User: The target is a CENP-V/GFA domain-containing protein from Gammaproteobacteria, and I have a 94-residue minibinder for it. What is the site like?

Target: MIKGSCLCGNVTFELDRTPELMNICHCPMCRKITGSAYGVFAHIKQEYFHWLSGIELVSSYVSSAENIRAFCKRCGSSVPNTDDGYMCIPAGSLVDDPDITPSFQIFTGSKAPWHDLAPSPKSFLEFNPDD

Starting binder: GKLEMEVEEKTDEDGTKYYVIYAYAEFTNKKGEEVEIDLEVYLDEDGIAEKVEMEAPEKYFMVRWQLKQLLGMQKNKEQSEEAVRRQLEHVMRQ

This is the structural model for those sequences.
Amino acid sequence: MIKGSCLCGNVTFELDRTPELMNICHCPMCRKITGSAYGVFAHIKQEYFHWLSGIELVSSYVSSAENIRAFCKRCGSSVPNTDDGYMCIPAGSLVDDPDITPSFQIFTGSKAPWHDLAPSPKSFLEFNPDD
Amino acid sequence: GKLEMEVEEKTDEDGTKYYVIYAYAEFTNKKGEEVEIDLEVYLDEDGIAEKVEMEAPEKYFMVRWQLKQLLGMQKNKEQSEEAVRRQLEHVMRQ
């Protein structure tokens, strides 16, 4: 079990499997929602994700292209959101080590001009062309 | 591989225009597997994406996730169409 929470600790969740992958995203929306140079996300099938407490405190903003940006309405920190059979988990909300690191970073053409690229994952101007 | 793409202009119940991009890609991936990806991308009257529906093998789940980010950066219909085309062309080459 890999546990996670929001900043205030009222929203809690757990994973019963290692996430399938972790990525870095430099797109403007990911930078804005995290307030950081980039977002880092873990992705897991919904069947392996479980809310433990505080789901009533989860609020969402739905931006263009049906992008769901979930947060704790008490403390403002990002929490997991659903995405078509998967959960997209802000990596910073994980309390336990998920035992996985980012395998790639995308949208580096939109990176913050005041920051250098994150170390070592494969970098893509737009998308990972992975099959 | 094959890439087919069509954009339809539609009118909702209130008389407001919107668009739907229908895209279909069929190719053989690097592992020799036959892949089909069907996309329907719904655009508002200004060409801004509102919804992305995709049918594809499960391992391609990041294609939809990445496309949604790319579409969020587009400011008109033509840019949204190009985003869909570029994403599918990238996927088909790999």

Reply: The target offers a largely hydrophobic surface including L21, F41, H43, I106, F107 and F127, alongside polar residues such as E66, N67 and D83. The binder meets it with two helices, the edge of strand 4 and nearby loops. All structures and outcomes here are computed, and none has been measured. Each round is compared with the template, the best design so far.

User: Round 1 is K59R+F61W+R64A+L70V. What do those residues touch, and what happens?

Reply: In helix 1, F61 rests against target L21, H43 and Y86, R64 forms salt bridges with target E66 and D83, and L70 meets target F107 and F127. Loop residue K59 has no lasting contact. Predicted affinity falls sharply, and the binder cannot be placed reliably. Crowding at 61, lost charge pairing at 64 or reduced packing at 70 could each contribute.

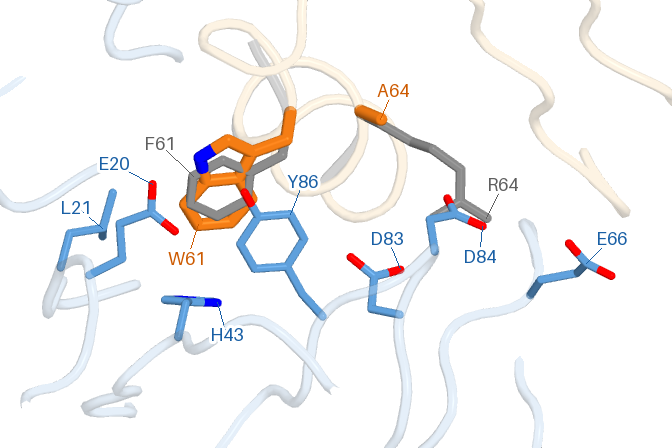
F61W and R64A near target L21, H43, Y86, E66 and D83, with old side chains gray, new ones orange and target residues blue. Each close-up shows one of several predicted models, with close polar atoms joined by dashes; a bond that most other predictions lack is treated as absent in the text.

User: What about M73P+Q94N in round 2?

Reply: M73 in helix 1 lies against target C27, P28, M29 and F107, and the terminal Q94 against target P129. The modelled interaction gets weaker. P73 touches only target M29 and S64, and N94 has no stable partner. Lost packing or distortion of the helix by proline may be responsible.

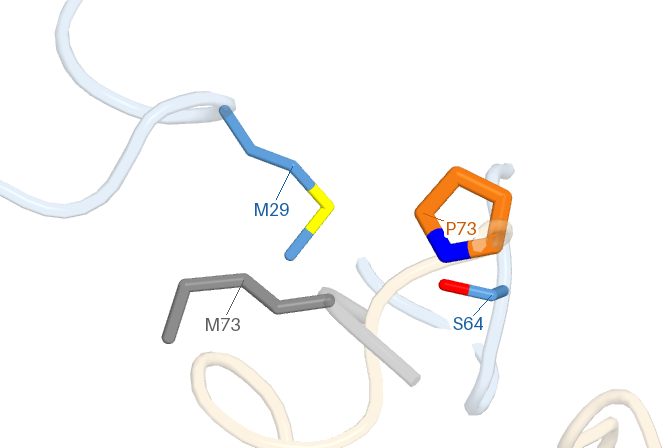
M73P beside target M29 and S64, with the old binder superimposed on the new pose.

User: And round 3, M62L+K68Q?

Reply: Both are in helix 1. M62 touches target L21, H43 and F104, while K68 runs along target A65 to N67 and pairs with target D83. The predicted effect is negative. L62 keeps the same partners, but Q68 loses the salt bridge and hydrogen-bonds to the backbone of target A65 instead of E66. The missing charge is a plausible cause, though it is not tested alone.

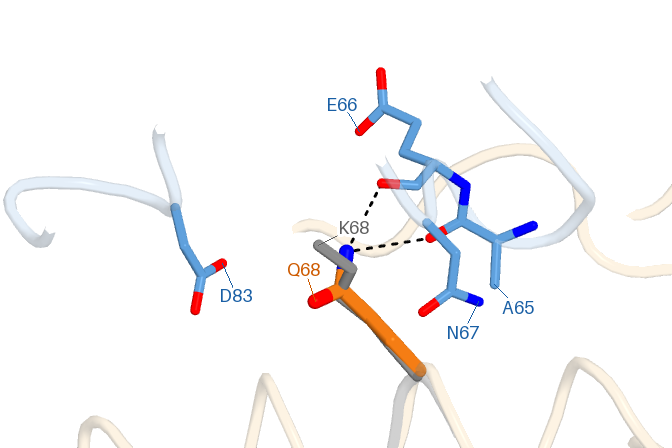
K68Q with target A65, E66, N67 and D83.

User: What does K51T do in round 4?

Reply: K51, on strand 4, leans on target E66. The substitution is predicted to be neutral. Threonine touches the same residue, suggesting that this contact does not need lysine's charge.

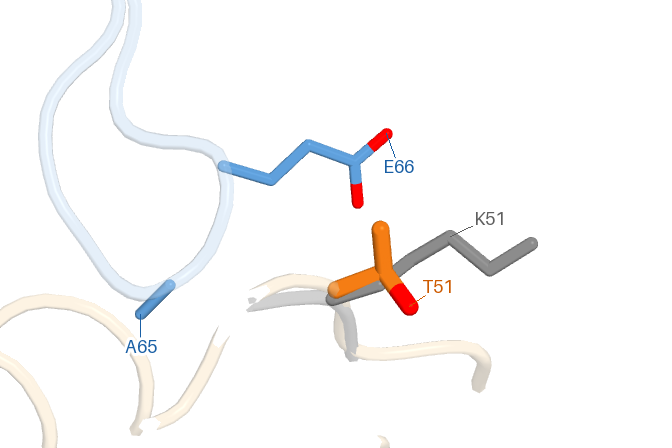
K51T next to target A65 and E66.

User: How does round 5, K31R+E58N, fare?

Reply: Of these loop residues, K31 has no regular partner and E58 forms a salt bridge with target K45. Predicted affinity is about the same. R31 pairs with target D131, while N58 loses its bridge and only grazes target Y86. The changes may cancel, or neither bridge may matter much.

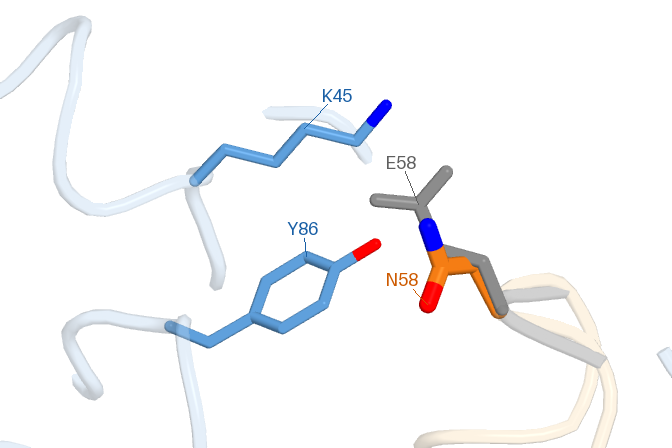
E58N with target K45 and Y86.

User: What follows from K30R+Q87H in round 6?

Reply: Loop residue K30 makes no persistent contact, and Q87 in helix 2 touches target F127. The modelled interaction holds steady. R30 stays unengaged and H87 still meets target F127, so histidine seems an equivalent partner for that ring.

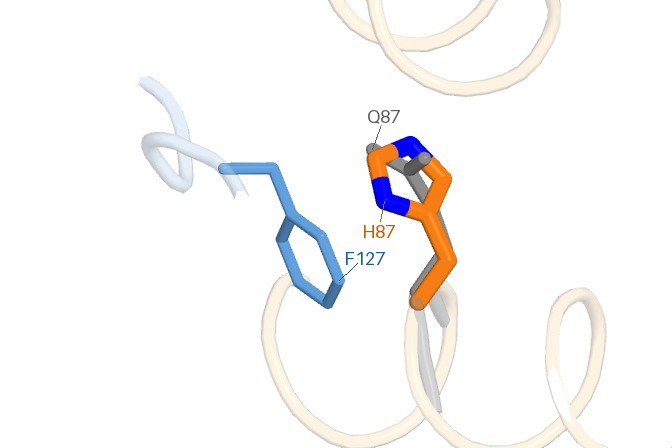
Q87H beside target F127.

User: Round 7 combines I48K+M62F+W65R+L70Y. What is predicted?

Reply: W65 in helix 1 nestles among target C25, F41, H43, C88 and I106. M62 touches target L21, H43 and F104, L70 touches target F107 and F127, and loop residue I48 brushes target S64. The set is predicted to be strongly deleterious, and no dependable pose emerges. Putting a charge in tryptophan's mostly nonpolar niche is a likely cause, but the rings at 62 and 70 could also clash.

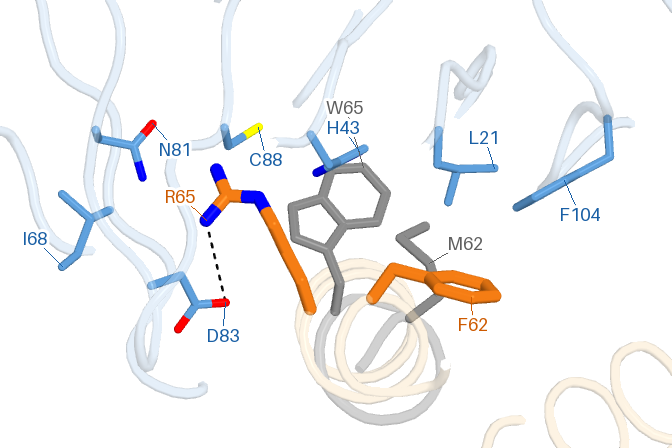
W65R and M62F near target L21, H43, D83, C88 and F104.

User: And E50R+H90Q in round 8?

Reply: The template is still the starting binder, where E50 on strand 4 shares a backbone hydrogen bond with target E66, and H90 in helix 2 touches target F127. Predicted affinity rises, making this the new template. Both contacts persist, while binder Q66 gains a hydrogen bond to the backbone of target D131 and binder W65 loses touch with target I106. Arginine may suit the acidic surroundings better than glutamate, but neither substitution is isolated.

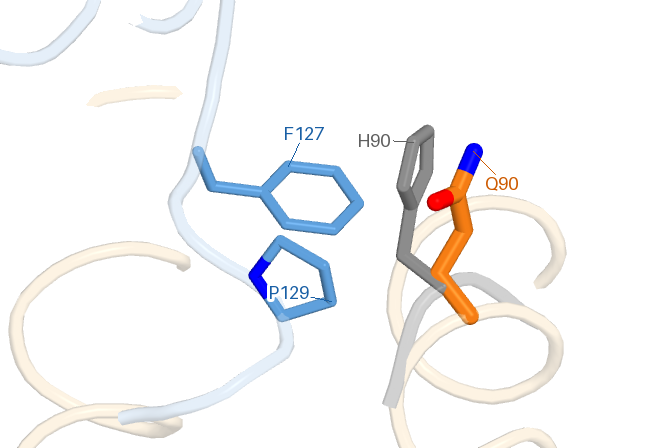
H90Q with target F127 and P129.

User: What about round 9, E58D+L70P?

Reply: E58 pairs with target K45, and L70 sits against target F107 and F127. Predicted affinity is much lower. Both new residues keep those partners, but hydrogen bonds vanish from binder Q66 to target D131 and from binder Q69 to target N67. Proline lacks the backbone NH that a helix relies on, so it probably disturbs helix 1.

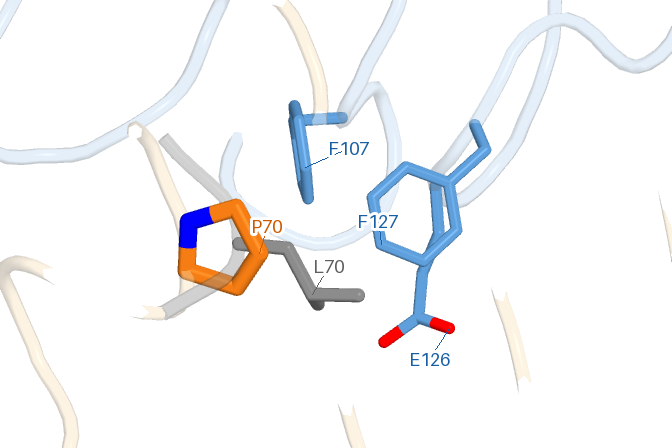
L70P near target F107, E126 and F127.

User: Round 10 is Q90E alone. What happens?

Reply: Q90 lies against target F127. The predicted effect is neutral, so glutamine stays. The similarly shaped glutamate keeps the contact, which suggests that charge matters little here.

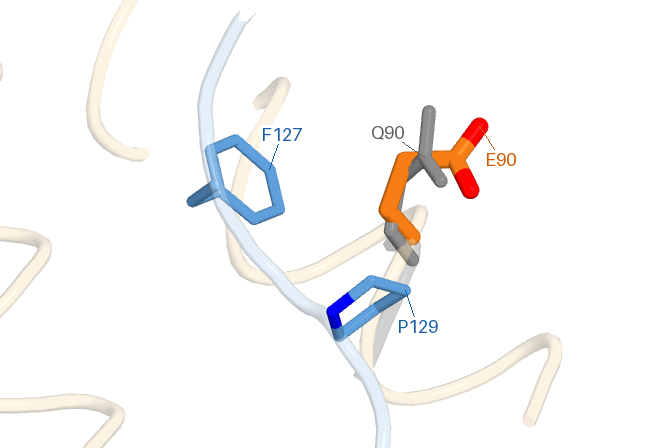
Q90E with target F127 and P129.

User: And Q87M in round 11?

Reply: Q87 also meets target F127. This substitution is predicted to be beneficial and joins the template. M87 keeps that contact, binder V91 now reaches target P129, and binder W65 regains target I106. A flexible, nonpolar side chain probably suits the phenyl ring better than the more polar glutamine or histidine.

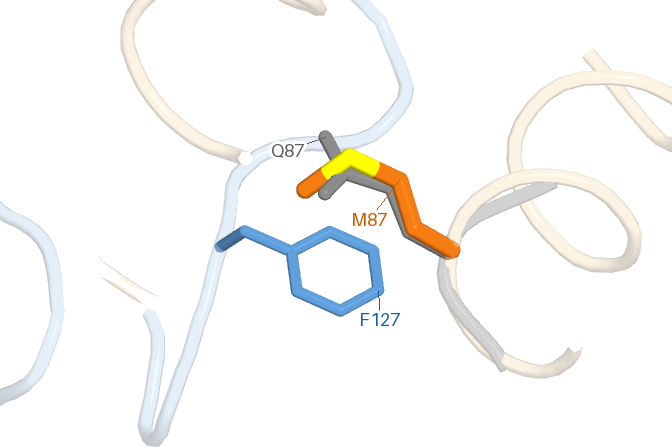
Q87M beside target F127.

User: How does V63I+L71H do in round 12?

Reply: In helix 1, V63 has no stable partner and L71 only skims target A65. The modelled interaction gets much weaker. I63 remains unengaged, while H71 reaches target M29. Binder A49 and R50 lose their backbone hydrogen bonds to target A65 and E66, although binder V52 gains a bond to the latter. The binder seems to shift at the expense of its strand pairing, and either substitution could contribute.

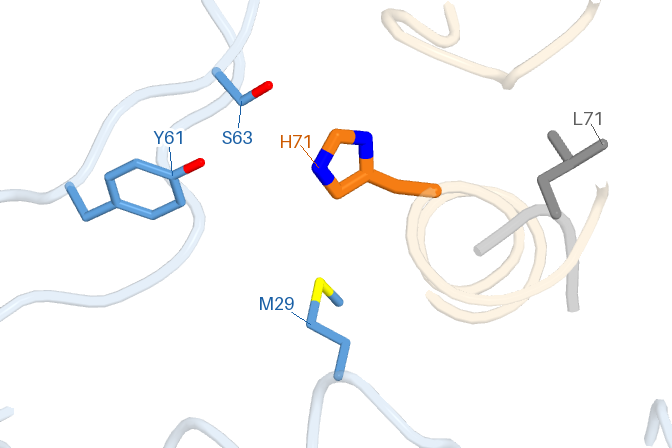
L71H near target M29, Y61 and S63, with the old binder superimposed on the new pose.

User: What does S80A do in round 13?

Reply: S80 in helix 2 lies away from the target. Predicted affinity is essentially unchanged, and the template stays. Alanine makes no contact either. A backbone hydrogen bond appears between binder V63 and target D131, without evident benefit.

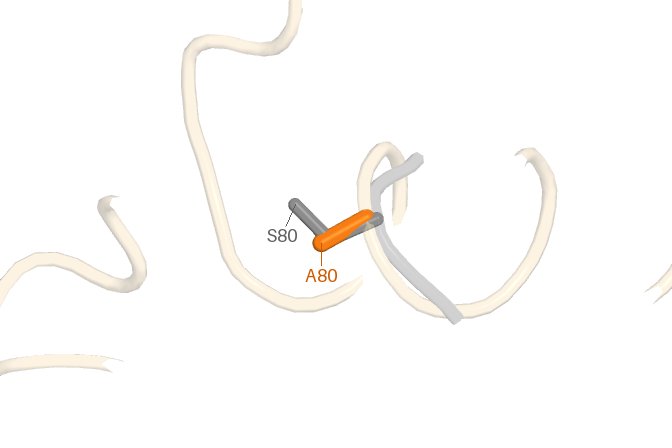
S80A, with no target residue close enough to draw.

User: And round 14, K77R+Q79E?

Reply: Neither of these helix 2 residues engages the target. The pair is predicted to be neutral and is not kept. The replacements also lack contacts, which probably explains the tolerance.

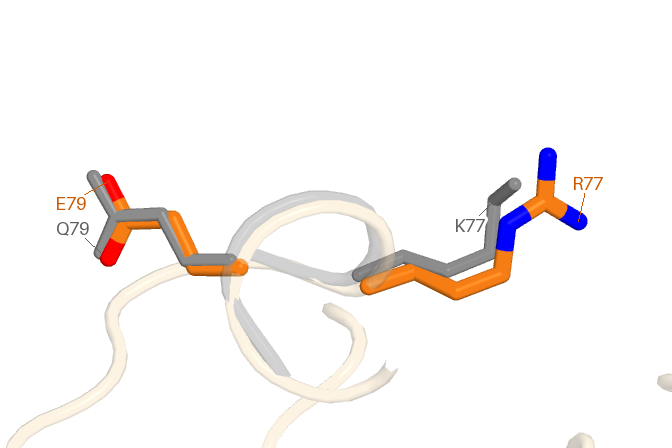
K77R and Q79E, with no target residue close enough to draw.

User: Round 15 returns to Q90E. What is the result?

Reply: Q90 still touches target F127, now alongside binder M87. Again predicted affinity hardly moves, and glutamine stays. E90 keeps the contact, so the charge appears tolerated with either neighbor.

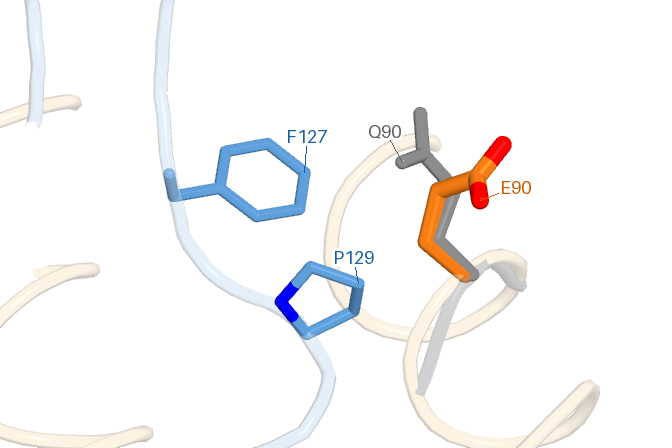
Q90E beside target F127 and P129.

User: What about T11E+K51T+V63M+L88V in round 16?

Reply: K51 touches target E66, while T11 on strand 1, V63 in helix 1 and L88 in helix 2 have no lasting contacts. The predicted effect is positive, and all four enter the template. T51 only grazes target E66, M63 forms a backbone hydrogen bond with target D131, and E11 and V88 stay unengaged. The contacts do not readily explain the gain, since K51T alone is neutral and the same backbone bond appears in the neutral round 13.

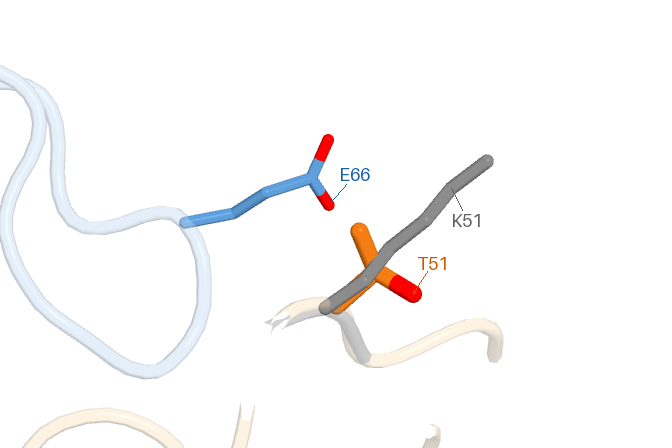
K51T beside target E66.

User: Which design is best overall?

Reply: It is the round 16 design, carrying T11E+E50R+K51T+V63M+Q87M+L88V+H90Q. Its predicted affinity is far higher than the starting binder's, and its interface is modelled with confidence.

Final binder: GKLEMEVEEKEDEDGTKYYVIYAYAEFTNKKGEEVEIDLEVYLDEDGIARTVEMEAPEKYFMMRWQLKQLLGMQKNKEQSEEAVRRMVEQVMRQ

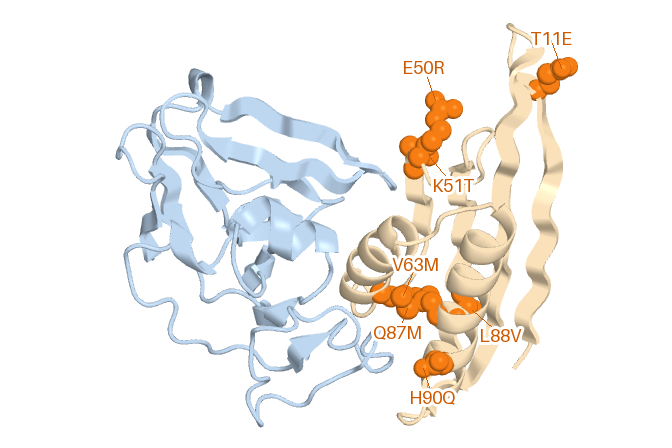
The final complex, with the target pale blue, the binder pale orange and side chains that differ from the start as orange spheres.

User: So what does this target want from a binder?

Reply: The predictions favor an intact helix 1 with large hydrophobic side chains: F61, M62 and W65 around target H43, and L70 and M73 around target F107. Polar residues complete that helix, with positive R64 and K68 pairing with target D83, Q66 bonding to the backbone of target N128 and D131, and Q69 to target N67 and R69. Support for these positions comes from contacts and combined substitutions, so their individual weights are uncertain.

Binder A49 and R50 hold target A65 and E66 through the backbone. On helix 2, the predictions prefer nonpolar methionine at 87 against target F127, while 90 accepts glutamine or glutamate. Binder positions 51, 77, 79 and 80 tolerate the substitutions tried.

The predictions disfavor designs that put proline in helix 1, place a charge at 65, remove the positive charge at 64 or 68, or lose the backbone pairing at strand 4.